# Reshaping a nanobody against a Eubacterium Hpt domain

The target is an Hpt domain from Eubacterium.

Target sequence: MDSRYGMLKDVGIDIIELTDNMGFDDKMIEYVFKAFLKDENFEKLCKSIECKDYETAFFAAHTLKGVLSNLAIKNLQLICSDIVEKLRHKDYDNIDCEFKEFCNMYNEIRDTIMEVYDE

Starting nanobody: EVQLVESGGGVVQPGGSLRLSCAASGSVSNFIAMAWYRQAPGKQRELVALITFNGITESADSVKGRFTISRVNAKDTVYLQMNSLRPEDTALYYCYMRQYRDSEYRQYWGQGTLVTVSS

Predicted starting complex, target first:
Amino acid sequence: MDSRYGMLKDVGIDIIELTDNMGFDDKMIEYVFKAFLKDENFEKLCKSIECKDYETAFFAAHTLKGVLSNLAIKNLQLICSDIVEKLRHKDYDNIDCEFKEFCNMYNEIRDTIMEVYDE
Amino acid sequence: EVQLVESGGGVVQPGGSLRLSCAASGSVSNFIAMAWYRQAPGKQRELVALITFNGITESADSVKGRFTISRVNAKDTVYLQMNSLRPEDTALYYCYMRQYRDSEYRQYWGQGTLVTVSS
Repeated sequence: MDSRYGMLKDVGIDIIELTDNMGFDDKMIEYVFKAFLKDENFEKLCKSIECKDYETAFFAAHTLKGVLSNLAIKNLQLICSDIVEKLRHKDYDNIDCEFKEFCNMYNEIRDTIMEVYDE
Repeated sequence: EVQLVESGGGVVQPGGSLRLSCAASGSVSNFIAMAWYRQAPGKQRELVALITFNGITESADSVKGRFTISRVNAKDTVYLQMNSLRPEDTALYYCYMRQYRDSEYRQYWGQGTLVTVSS
């Protein structure tokens, strides 16, 4: 296994799932993660939660859930999914703790991806 | 279940431009990314550019600034605008889709469209 994949795996990215029966090649994986580093939905989610713009927060979180699912970032995807459901059901008072955990994990994972792929 | 049909290839002089199209039909929901690959004679197929389901793009360094991938959401059509073409861009260009559906990763390839850049 490439040493880069070891670093990604250590922060919760399921590399085996990405390269399942159909397989991602190394270049596809690189480019999909580089595209992820350009995704603005995390920043939109953070700003919208801070401003209590829960409609914008829902759309940002929903899109981000899809991005995380596609990249096999499993534990972050699960937390994001919970946040999406709370926003869908307007359960705004119960988001803050989970959102803080999400942000901490997101930043760690993004920083690792940058270390691996940002030249 | 998904069919990809490329068009727009042809013969062009160095410095010229071409626009490739890829029409996707069938069960195109929940795709992860669409992409263009190319294969020159005697070479391995290489990734040229991709666009994620949420519109973020990435491209090979060899084509950055010259090629632009884009997508028309209403038509499930992906384009590759190729400017400042060079002889080394001569290749068979393939449309590609990676999809997550029915708990499985799936991939689809078009038949290819030939681009020839020569004096």

All structures and outcomes here are computed predictions, not measurements.

## CDR2 and the target helices

The first trial makes Leu50Pro/Arg106Ser in the binder (numbered sequentially along the chain). Leu50 rests against target Tyr31 and Val32, while Arg106 has no lasting contact. With these mutations, the modelled complex seems far more loosely bound, and no reliable binding position emerges. Proline may distort the strand beneath the interface, although the two effects cannot be separated.

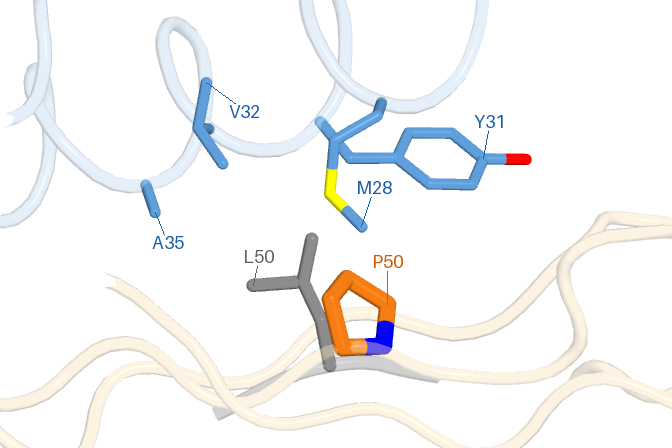
Leu50Pro near target Tyr31 and Val32, with the old side chain gray, the new one orange and target residues blue. In every panel, a dashed line is a polar contact in that particular model; the text follows the consensus of the predictions, so the two can differ.

Asn54Lys replaces a binder residue that hydrogen-bonds to target Asp39 and touches Thr63. When it is introduced into the starting design, predicted binding is greatly weakened, and the binder's placement becomes uncertain. Lysine could in principle pair with aspartate, but is probably too long for this site.

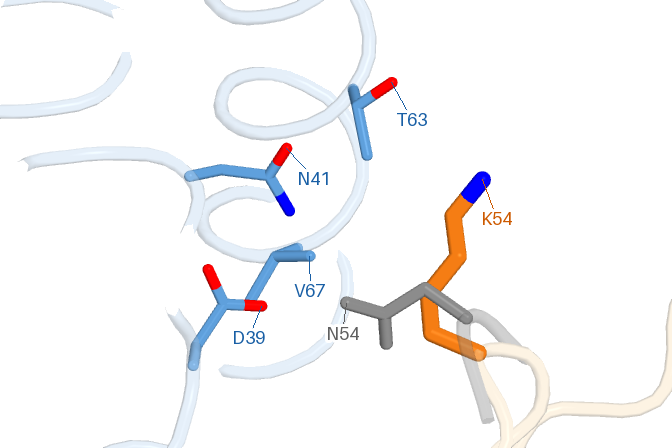
Asn54Lys beside target Asp39 and Thr63.

Glu58Lys reverses the charge of a binder residue that forms a salt bridge with target Lys38 and lies against Tyr31 and Lys34. Predicted affinity stands far below that of the starting design, with no convincing complex. The likely cause is repulsion from the two target lysines.

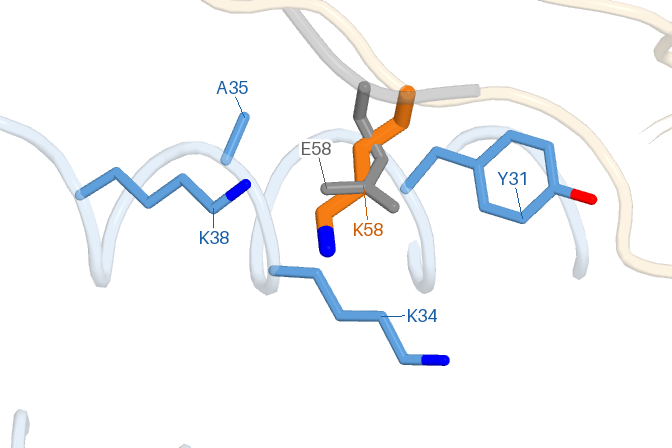
Glu58Lys among target Tyr31, Lys34 and Lys38.

## Where CDR1 and CDR2 meet the target

Ala33Val enlarges a CDR1 residue that has no steady contact with the target. It is predicted to make the nanobody bind better, and is carried forward. Val33 reaches target Met28, suggesting that its extra methyl groups fill a hydrophobic gap.

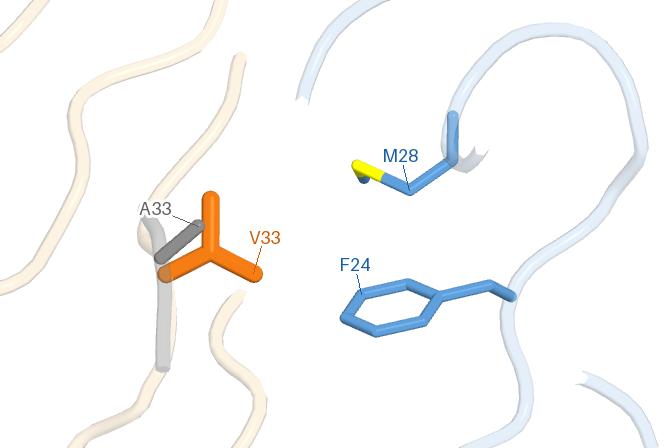
Ala33Val beside target Phe24 and Met28.

Next comes Val28Ile/Ile56Val. Binder Val28 makes no stable contact, while Ile56 touches target Ala35 and Lys38. The pair is a predicted improvement for binding and joins Ala33Val in the best design so far. Val56 keeps the same partners, Ile28 finds none, and binder Tyr105 gains contact with target Glu17. A subtle adjustment of fit is plausible, but neither mutation can be credited alone.

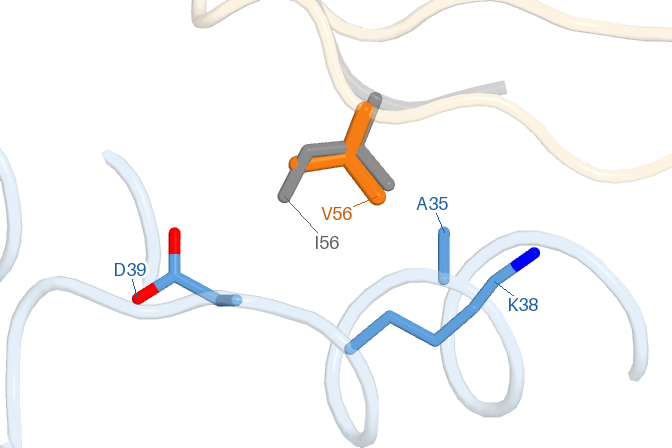
Ile56Val against target Ala35 and Lys38.

Ile32Leu/Thr57Val alters binder Ile32, which touches target Asn70, and Thr57, whose backbone hydrogen-bonds to target Lys38. Predicted binding worsens sharply. Leu32 now reaches target Phe24, Val32 and Leu71 as well, but the binder shifts, losing the backbone bond and some contacts of its Leu50 and Phe53. The new packing seems to come at the expense of the wider fit.

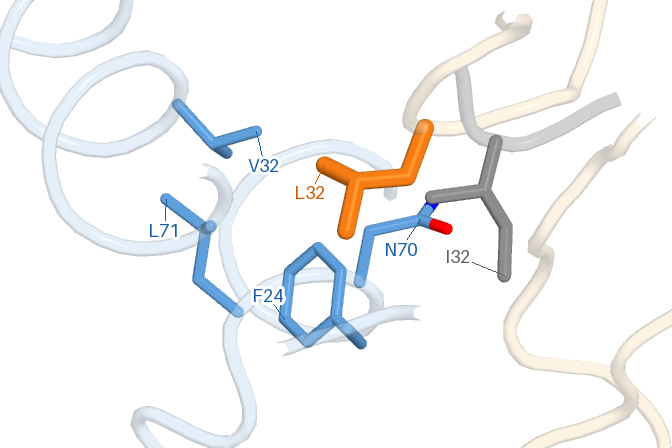
Ile32Leu among target Phe24, Val32, Asn70 and Leu71.

Met34Leu changes a CDR1 residue with no regular partner on the target. With it, the modelled complex seems about as tightly bound, and methionine stays. Leu34 also makes no contact, perhaps because it faces the nanobody's core. Elsewhere, binder Asn54 gains target Val67 while binder Tyr105 loses its packing against target Glu17.

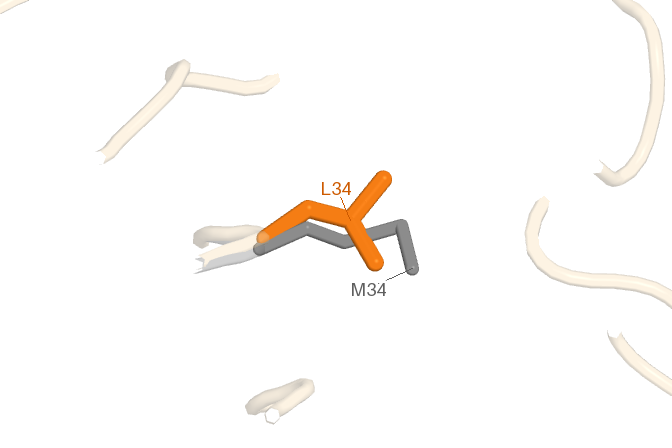
Met34Leu, with no target residue close enough to be drawn.

Leu50Phe/Val56Trp puts aromatic rings at two binder positions, the first touching target Tyr31 and Val32, the second Ala35 and Lys38. When the pair enters the best design so far, computed binding is much weakened. Phe50 adds target Met28, and Trp56 trades Lys38 for Phe36, Asp39 and Val67. However, binder Asn54 and Thr57 lose their hydrogen bonds, so the added bulk may push polar partners apart.

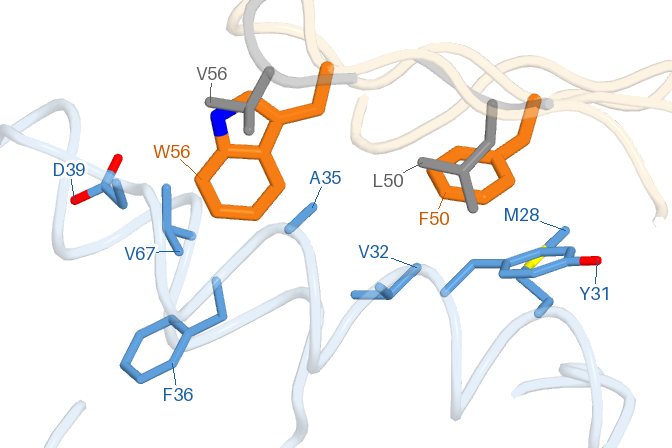
Leu50Phe/Val56Trp with target Tyr31, Val32, Ala35, Phe36 and Asp39.

## CDR3 and its neighbors

Ile32His/Tyr105Trp changes the binder's Ile32, next to target Asn70, and its Tyr105, which hydrogen-bonds to target Glu17 and lies along Asn21 and Met22. Expected affinity stands far below that of the best design so far. His32 still touches Asn70, but Trp105 keeps only Met22, and binder Arg98 loses a hydrogen bond to target Asn21. Removing the tyrosine hydroxyl may be part of the cost.

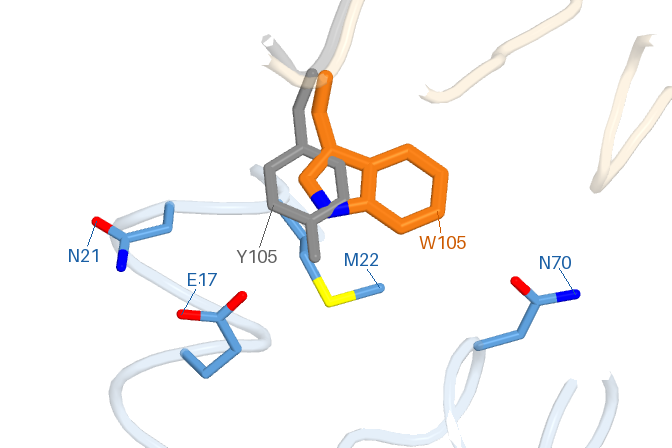
Tyr105Trp near target Glu17, Asn21 and Met22.

Thr57Trp/Tyr105Leu replaces the same tyrosine along with the binder threonine whose backbone bonds to target Lys38. The pair is predicted to make the nanobody bind worse. Trp57 preserves that bond, whereas Leu105 retains only target Met22. The lost contacts with Glu17 and Asn21 are a plausible cause, though this trial does not isolate them.

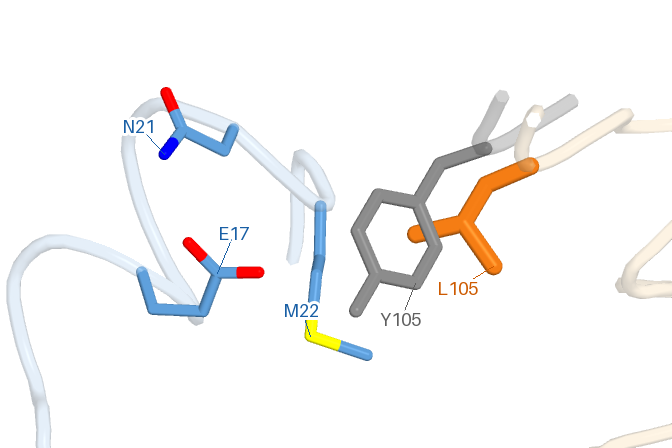
Tyr105Leu near target Glu17, Asn21 and Met22.

Arg98Leu/Tyr105Leu combines that leucine with a change at binder Arg98, which hydrogen-bonds to the backbone of target Asn21 and Met22 and leans on Met22 and Phe24. In this binder, the pair is a large predicted setback. The nanobody moves, with Leu98 touching only Phe24 and Leu105 settling among target Ile15, Leu18, Met22 and Phe24. Removing both polar side chains at once may let the loop slide.

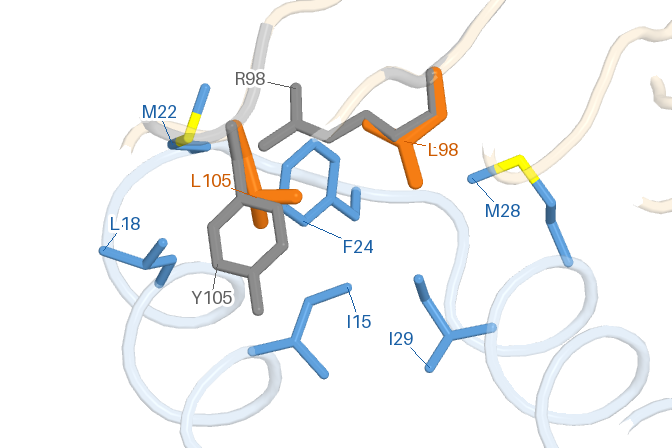
Arg98Leu/Tyr105Leu near target Ile15, Leu18, Met22 and Phe24, with the old binder laid onto the new pose.

Leu50Phe/Arg98Lys changes the same arginine and the binder leucine facing target Tyr31 and Val32. Computed binding worsens greatly, leaving no dependable structure from which to read contacts. Crowding by Phe50 would fit its earlier trial, but Lys98 may also contribute.

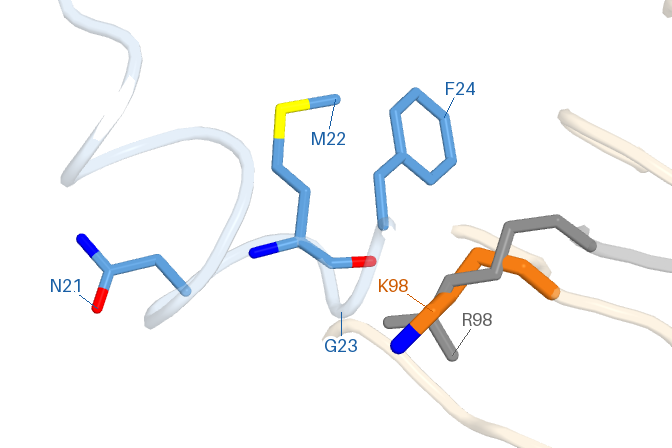
Arg98Lys beside target Asn21, Met22 and Phe24.

## Around target Asn70 and Met28

Ile32Ser/Asn54Lys alters the binder's contact with target Asn70 and its hydrogen bond to target Asp39. With both mutations, the predicted complex seems much more loosely bound and has no well-defined arrangement. Asn54Lys did this alone in the starting design, so little can be inferred about the serine.

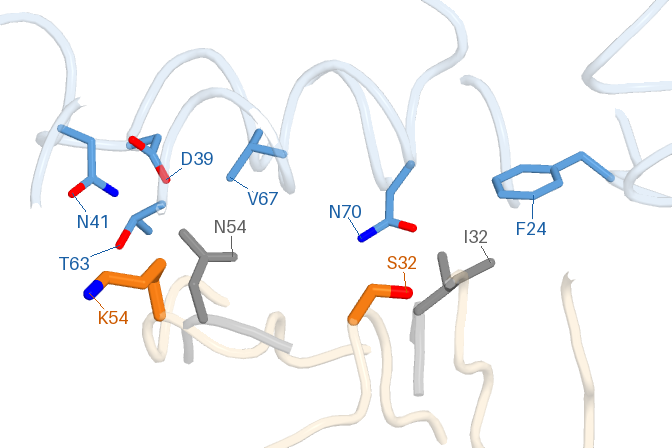
Ile32Ser/Asn54Lys with target Asp39, Thr63 and Asn70.

Phe53Asn removes a binder ring that lies over target Gly66, Val67 and Asn70. When it is introduced, predicted binding is essentially unchanged, and phenylalanine is kept. Asn53 only grazes Asn70, while binder Asn54 picks up Val67. Despite its contacts, the ring apparently contributes little that cannot be replaced.

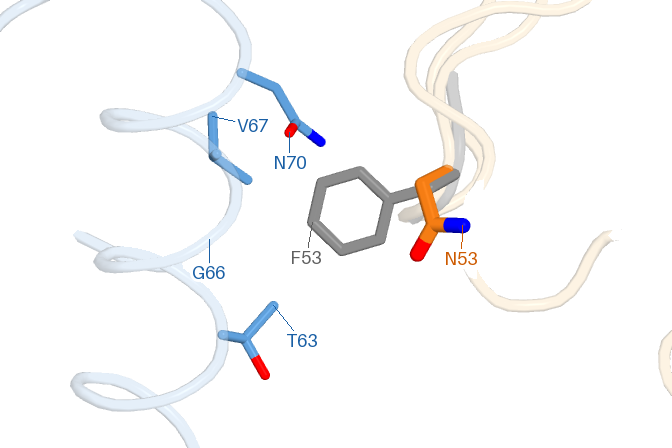
Phe53Asn over target Gly66, Val67 and Asn70.

Val33Ala/Leu50His reverts binder Val33, now touching target Phe24 and Met28, and replaces the leucine against target Tyr31 and Val32. Modelled affinity stands far below that of the best design so far, and the binder cannot be placed reliably. Shrinking one side chain and making the other polar probably leaves this hydrophobic patch poorly matched.

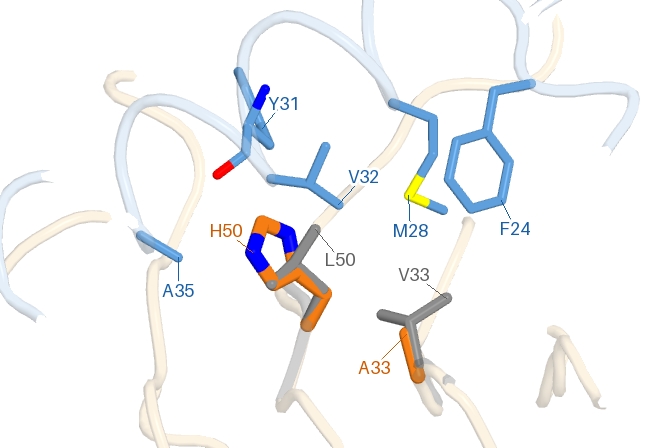
Val33Ala/Leu50His laid onto the earlier design's pose, near target Phe24, Met28, Tyr31 and Val32.

Ile32Met/Tyr96Phe changes binder residues that touch target Asn70 and Met28, respectively. It is predicted to make the nanobody bind far worse. Both contacts survive, Met32 adds a backbone hydrogen bond to Asn70, and binder Val33 loses target Phe24. These small differences do not explain so large a drop.

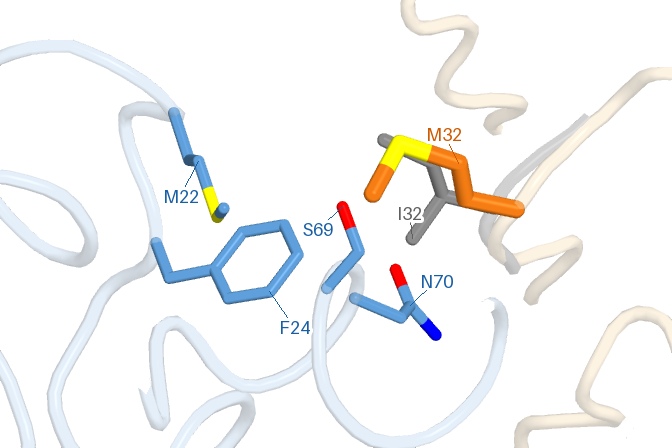
Ile32Met near target Phe24 and Asn70.

## CDR3 at target Met22 and Phe24

Arg98Leu/Tyr100Lys replaces binder Arg98, with its bonds to the target backbone and its packing against Met22 and Phe24, and binder Tyr100, which has no persistent contact. The pair is a predicted improvement for binding and is kept. Leu98 holds both packing contacts, Lys100 makes none, and binder Gln107 gains a hydrogen bond to the backbone of target Met22. Leucine plausibly suits these nonpolar neighbors. The contrast with Arg98Leu/Tyr105Leu suggests that it needs Tyr105 to steady the loop, though Lys100 may also play a part.

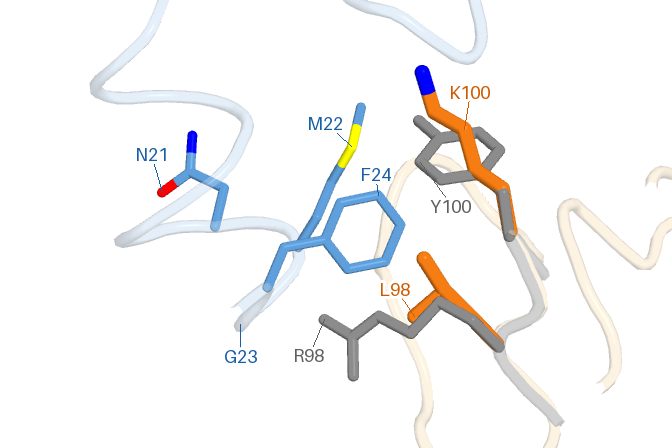
Arg98Leu/Tyr100Lys with target Asn21, Met22 and Phe24.

Leu98Ile moves the branch point of the binder side chain now lying against target Met22 and Phe24. Predicted binding holds, and leucine stays. Ile98 touches the same residues, while binder Ile32 gains Met22 and binder Val33 loses Phe24. Nonpolar character seems to matter more here than exact branching.

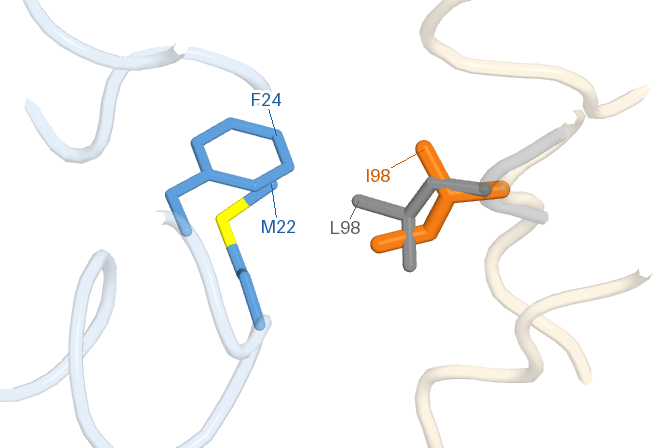
Leu98Ile against target Met22 and Phe24.

## The interface as a whole

The best design overall carries Val28Ile/Ala33Val/Ile56Val/Arg98Leu/Tyr100Lys. It is predicted to bind far better than the starting nanobody, through a confidently modelled interface.

Final sequence: EVQLVESGGGVVQPGGSLRLSCAASGSISNFIVMAWYRQAPGKQRELVALITFNGVTESADSVKGRFTISRVNAKDTVYLQMNSLRPEDTALYYCYMLQKRDSEYRQYWGQGTLVTVSS

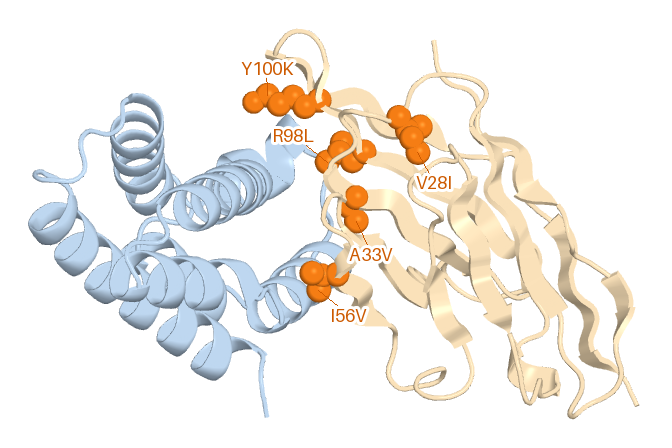
The whole final complex, with the target pale blue, the binder pale orange and side chains that differ from the start as orange spheres.

The predictions favor a binder that covers target Met22, Phe24, Met28, Tyr31 and Val32 with modest aliphatic side chains: valine at 33, leucine at 50, and leucine or isoleucine at 98. Binder Tyr37, Leu47 and Tyr96 add to this surface, with Val56 against target Ala35 and Ile32 against target Asn70.

Around that patch, they favor specific polar pairings from binder to target: Asn54 to Asp39, Glu58 and the Thr57 backbone to Lys38, Tyr105 to Glu17, and Gln107 to the Met22 backbone. Binder positions 34 and 53 each tolerate the one substitution tried.

The clearest thing to avoid is lysine at binder position 54 or 58. The predictions also disfavor proline or aromatic rings at 50, tryptophan at 56, phenylalanine at 96, and replacing Ile32 or Tyr105, although that evidence comes only from paired mutations. Extra hydrophobic contacts are not favored when they come with a displaced binder or broken CDR2 hydrogen bonds.